# Mutating a nanobody against the putative universal stress protein SH1215

The target, SH1215 from *Styela clava*: MAEYTELENQEEDGGLRIMVCVDGSNHADAAFDFYVGNFHRPENRVIFIHVANLIMPSNIYTGGMGVMIPSGPSQDDVQKERKRVKELKEKYHEKCMQMGVKKHEFVAFMEGDHGLGATIVDAAKKRSVNTIVCGCRGLGAIRRTILGSVSDYVLHHSHVPTLICPKKSRN

The starting nanobody: QVQLVESGGGLVQPGRSLRLSCAASGYDYPILIMAWYRQAPGKQRELVASITRIGNTNYADSVKGRFTISRDNGKNTVYLQMNSLKPEDTAVYYCNVGFSNYWGQGTQVTVSS

Modelled complex:
């Protein structure tokens, strides 16, 4: 179920809709580069998705026992995230222009109650995505796991082909 | 140690052609994207053309129809065929891998009568 825009209505139908999960990490960069270098066709549309990691307060109440529950992101935290999202959008727009990925768009969400992976899967379904591309890990990923929790969730729940790319270091 | 070696520049008259080559070495992984940039005196370096491993190309508007980028994946070599050269094409031409910050010494192209 895709939300149609004027750009989508003007395009030839025959290209795949490719969702690329981005978070500013080298793993996300490597995943996009791998997709473009090996699979991208000019008729495909790339939809970048970023889900912000701002913690929204639950309505947890401690009954006045003096326990502070986080009240939600501060104005400074929201502003920092908006700036980060803008920089990320500009980064990937520039990469697309350099690589010839003319059909692209960028969507950003705040992480919902259902978690970051569920947000990505729901967005992919809503936009009739044919394939999801993500790195094997995100920012702050630990070496002990082969897949980060987000890519693991997406692989198991998306019901579309998913390309998961590790980043290799070479000397 | 990665290296980029550009060649094929020279002095030519307007309307003539040149073919640039760039050999990339020291990469032990598939090179996904290769590109040509140029920098004219007093100007910033600008993208001229790029090519993906599977052959998708992208060109600056100023060179479309006159320049052709190609690559040989087996040799990790990218080429730029430059036809119908104009004085405004005068620049040092650089190849690039993956849009990195690493640059070779470049090759000078001068178009002048």

The site comprised two helical stretches of the target, Asp33–Phe39 and Lys95–Met99, and the loops following them. The nanobody's CDR1 and CDR2 reached both stretches, while CDR3 lay against the second. Residues are numbered sequentially along each chain, not by an antibody scheme. Nothing was measured experimentally; all structures and binding effects are computed predictions.

## 1. I54Q

Binder Ile54, in CDR2, rested against target Asn38 and Phe39 and shared a main-chain hydrogen bond with Gly37. Relative to the starting design, I54Q made the predicted interaction far weaker, and it was discarded. The mutant could not be placed reliably; perhaps polar glutamine was a poor partner for the phenylalanine ring.

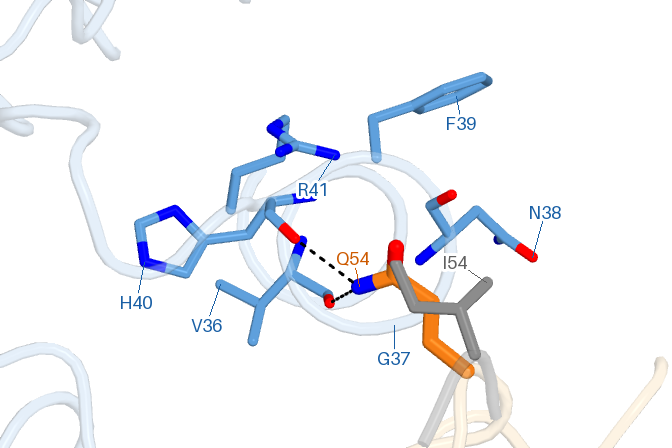
I54Q, with the old side chain in gray, the new one in orange and target Val36–Arg41 in blue. The close-ups each come from a single predicted structure, whose polar contacts are dashed; the text follows the consensus of the predictions, so the two can differ.

## 2. R53H+F99K

Binder Arg53 formed a main-chain hydrogen bond with target Gly37, and Phe99 of CDR3 lay on target Gln98 and Met99. Per the model, R53H+F99K probably lowered affinity greatly, so the starting design stayed. No dependable pose emerged. A charge beside methionine may have been costly, but neither mutation was tested alone.

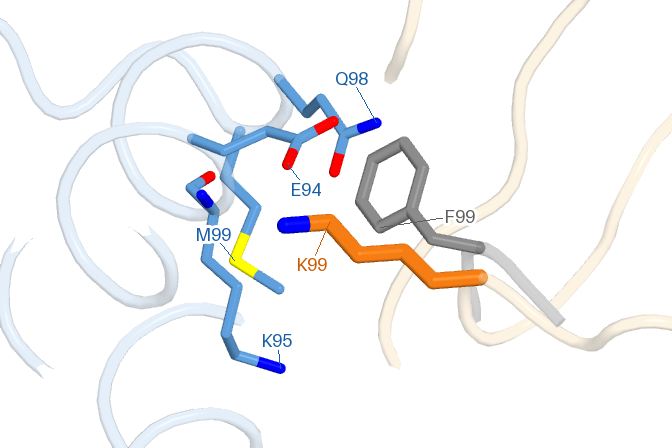
F99K laid onto the earlier pose, near target Glu94, Lys95, Gln98 and Met99.

## 3. N56R

Binder Asn56, in CDR2, hydrogen-bonded to the backbone of target His40 and touched Pro42. Following N56R, the complex showed severely impaired predicted binding, and the mutant was dropped. Its placement was uncertain. Arginine was plausibly too long to reproduce the short amide's bond.

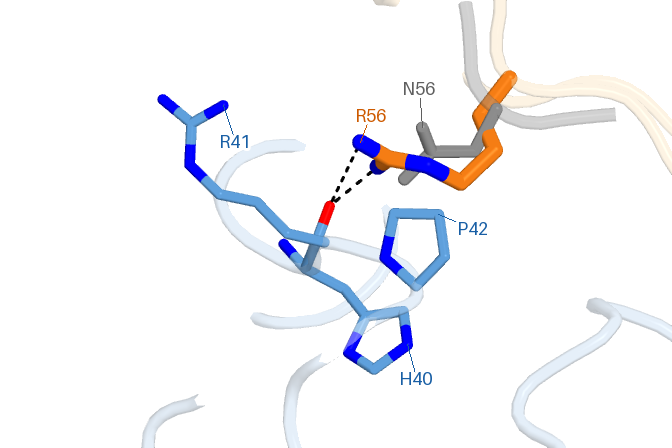
N56R beside target His40, Arg41 and Pro42.

## 4. S50K

Binder Ser50, in CDR2, hydrogen-bonded to the backbone of target Gln98. Relative to the running best, S50K made the modelled interaction much weaker and was rejected. No convincing complex formed, suggesting that lysine could not fit where a small hydroxyl had approached the target's main chain.

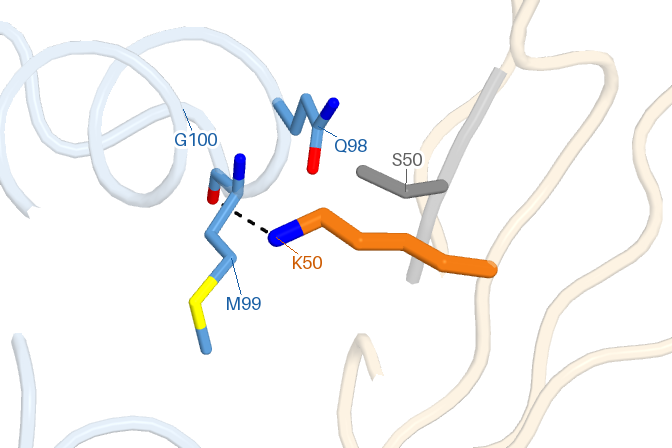
S50K beside target Gln98, Met99 and Gly100.

## 5. D28S+L32T

In CDR1, Asp28 formed a salt bridge with target Arg170, while Leu32 leaned on target Asp33 and Phe34. Per the model, D28S+L32T probably lowered affinity, and the pair was not kept.

Ser28 only grazed target Ser169, and Thr32 brushed target Asp33, Gly37 and Asn38, although binder Asn58 gained contact with target Met99. The lost charge pair, the thinner packing or both could have been responsible.

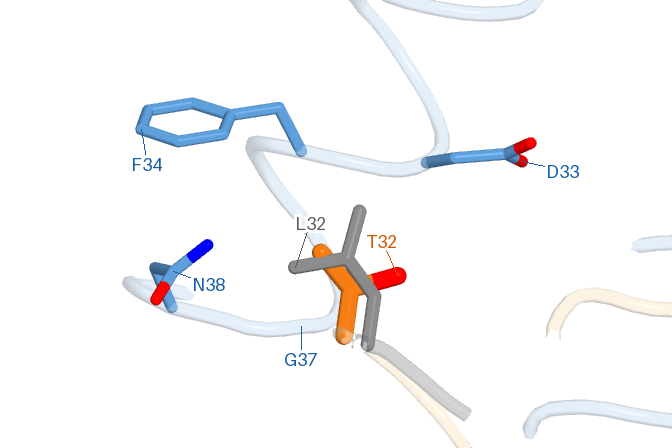
L32T near target Asp33, Phe34, Gly37 and Asn38.

## 6. I33L+F99L

Ile33 of CDR1 and Phe99 of CDR3 both touched target Met99, and Phe99 also met target Gln98. Following I33L+F99L, the complex showed improved predicted binding, and this mutant became the running best.

Both leucines retained those partners, while binder Asn58 lost its hydrogen bond to the backbone of target Gln98. Leucine may have fitted better around the flexible, nonpolar methionine, though the gain could not be assigned to either mutation.

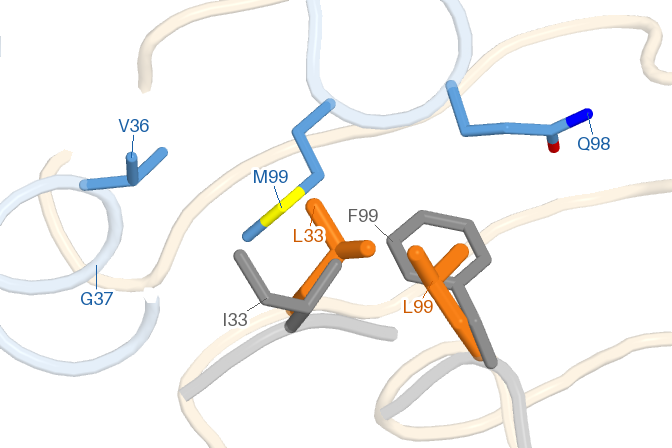
I33L+F99L near target Val36, Gly37, Gln98 and Met99.

## 7. N56P

Binder Asn56 still bonded to the backbone of target His40 and lay against Pro42. Relative to the new running best, N56P made the predicted interaction far weaker and was set aside. The mutant had no trustworthy pose. Proline cannot donate a hydrogen bond, and its ring may also have distorted CDR2.

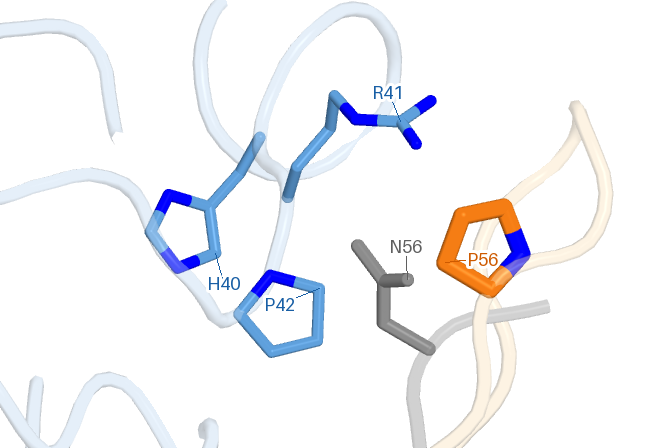
N56P beside target His40, Arg41 and Pro42.

## 8. Y29N

Binder Tyr29, in CDR1, rested on target Arg170, near the target's C-terminus. Per the model, Y29N probably boosted affinity, and it joined I33L+F99L in the running best. Asn29 made no persistent contact with the target. The contacts did not explain the gain, but the aromatic packing appeared dispensable.

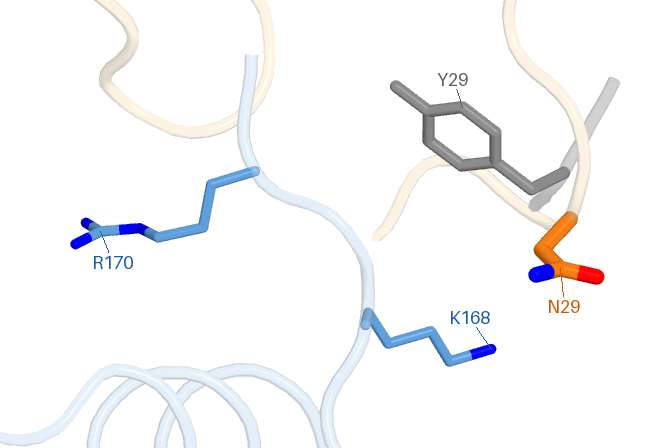
Y29N with target Lys168 and Arg170.

## 9. N56D

The amide of binder Asn56 remained bonded to the backbone of target His40, beside Pro42. Following N56D, computed binding was greatly impaired, and asparagine was retained. No reliable placement was found. Aspartate is nearly the same size but is charged and lacks the amide's donor group, so shape alone was apparently insufficient.

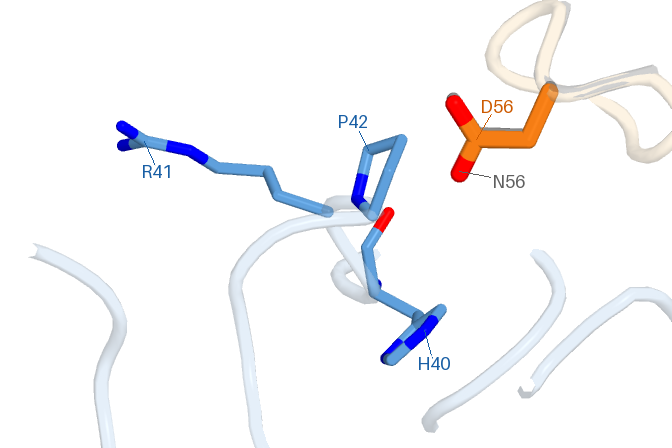
N56D laid onto the earlier pose, beside target His40, Arg41 and Pro42.

## 10. R53K

In the running best, Arg53 of CDR2 hydrogen-bonded to target Asn38. R53K made the predicted interaction neither appreciably stronger nor weaker, so arginine stayed. Lys53 kept the bond, and binder Ile54 gained packing against target Gly37. Either long, positively charged donor seemed to serve.

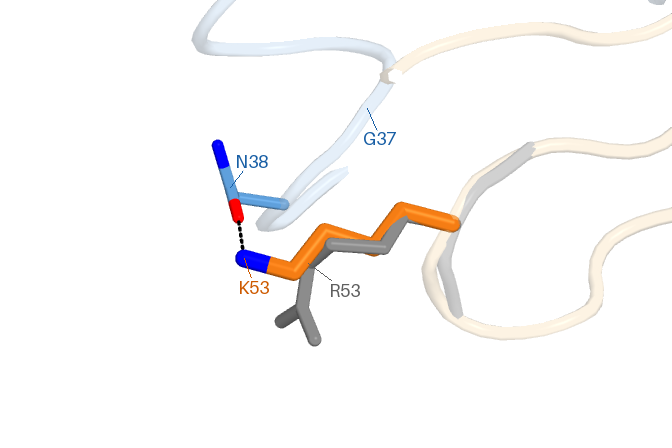
R53K beside target Gly37 and Asn38.

## 11. S50D+N56G

Binder Ser50 and Asn56 bonded to the target backbone at Gln98 and His40, respectively. Per the model, S50D+N56G probably lowered affinity sharply, and the pair was discarded.

The nanobody adopted a different pose, in which Asp50 formed a salt bridge with target Arg82, and both Asp50 and the Gly56 backbone hydrogen-bonded to target Gln75. These bonds likely reflected loss of the original anchoring, for which either mutation could have been responsible.

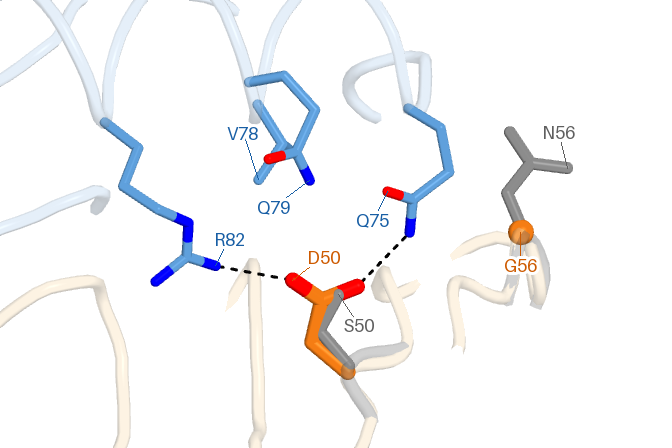
S50D+N56G near target Gln75, Val78, Gln79 and Arg82, with the old binder laid onto the new pose.

## 12. L32K+I54L

Binder Leu32 now lay against target Asp33 and Gly37, while binder Ile54 kept its contacts with target Gly37, Asn38 and Phe39. Following L32K+I54L, the complex showed severely impaired predicted binding, and the running best stood. The pose was unresolved. Lysine may have fitted poorly despite the nearby aspartate, or isoleucine's branching may have mattered.

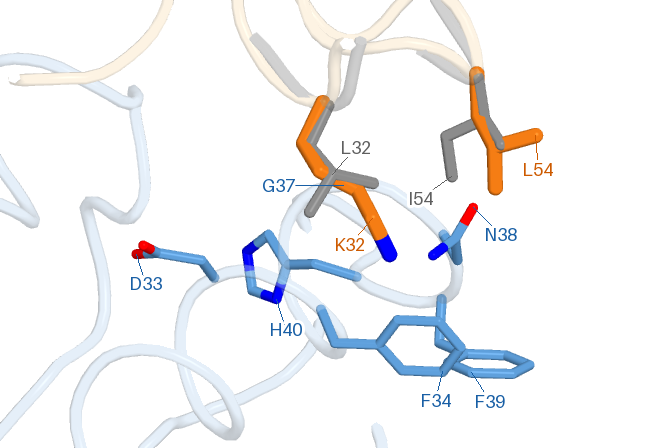
L32K+I54L laid onto the earlier pose, near target Asp33, Phe34 and Gly37–His40.

## 13. L32K+I54D

The same binder residues, Leu32 and Ile54, covered the target helix between Asp33 and Phe39. Relative to the running best, L32K+I54D made the modelled interaction far weaker and was rejected.

In an altered pose, Lys32 hydrogen-bonded to the backbone of target Glu111, and Asp54 found no lasting partner. A carboxylate probably suited target Phe39 poorly, but the effect of L32K was never isolated.

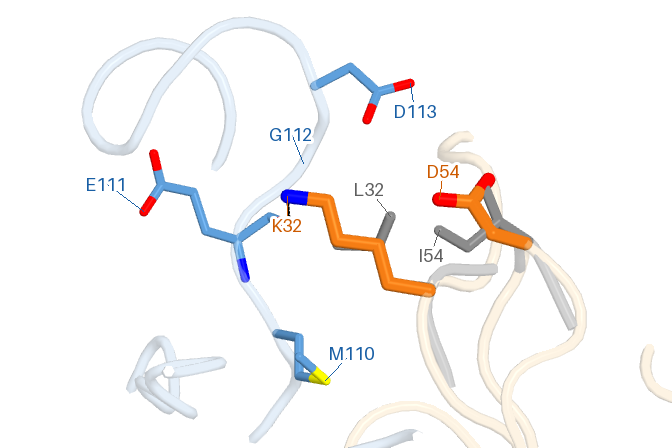
L32K+I54D with target Met110–Asp113, the old binder laid onto the new pose.

## 14. L32D

Binder Leu32 presented a nonpolar side chain to target Asp33 and Gly37. Per the model, L32D probably left affinity about the same, and it was not carried forward.

Asp32 touched target Phe34 and hydrogen-bonded to Asn38. Binder Leu33 gained contacts with target Asp33 and Val36, as did framework Tyr37 with target Gln98. These additions may have offset the loss of leucine.

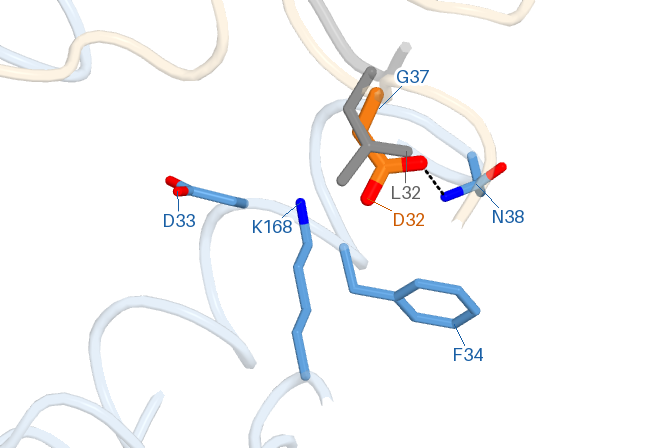
L32D among target Asp33, Phe34, Gly37, Asn38 and Lys168.

## 15. L32E+L99V

Binder Leu32 touched target Asp33 and Gly37, and binder Leu99 lay across target Lys95, Gln98 and Met99. Following L32E+L99V, predicted binding was greatly impaired, and both leucines stayed.

Glu32 met target Asp33, Phe34 and Gly37 and formed a salt bridge with Lys168. Binder Arg53 regained its main-chain bond to target Gly37, and binder Lys64 no longer sat close to the like charge of target Lys102. Val99, however, only skimmed target Lys95 and Gln98 and no longer reached Met99. The shorter valine was thus the likelier cause, although it was not tested alone.

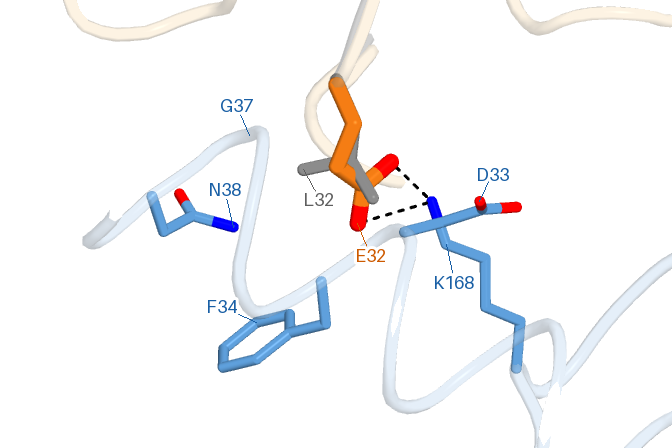
L32E among target Asp33, Phe34, Gly37, Asn38 and Lys168.

## What the target wants from a binder

The best design carried Y29N+I33L+F99L and was predicted to bind far better than the start, through a confidently modelled interface.

Its sequence: QVQLVESGGGLVQPGRSLRLSCAASGYDNPILLMAWYRQAPGKQRELVASITRIGNTNYADSVKGRFTISRDNGKNTVYLQMNSLKPEDTAVYYCNVGLSNYWGQGTQVTVSS

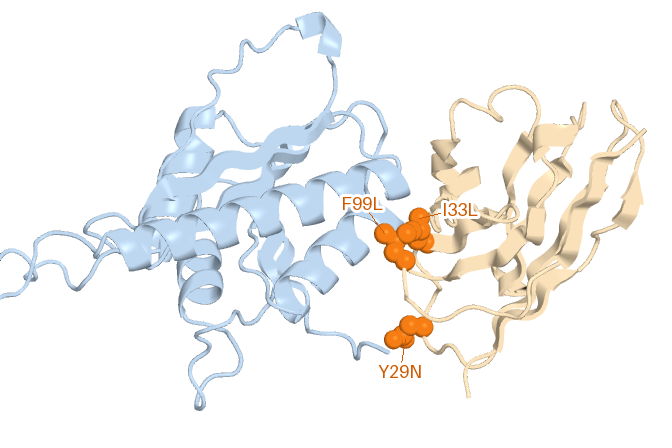
The final complex, with the target in pale blue, the binder in pale orange and the side chains of Y29N+I33L+F99L as orange spheres.

The predictions favored a CDR2 that gripped the target's backbone with compact, neutral polar side chains: Ser50 at target Gln98 and Asn56 at target His40. They also favored nonpolar Ile54 against target Asn38 and Phe39, while binder position 53 accepted arginine or lysine. Around target Met99, the preferred pair was leucine at binder positions 33 and 99. Binder Tyr37, Leu47, Thr52 and Asn58 added contacts but were never varied.

In CDR1, asparagine was preferred to tyrosine at position 29, and position 32 accepted leucine or aspartate. The predictions argued against lysine at binder position 50, glutamine at 54, and arginine, proline or aspartate at 56. Lysine at 32 and lysine or valine at 99 also looked unfavorable, though that evidence came only from double mutants.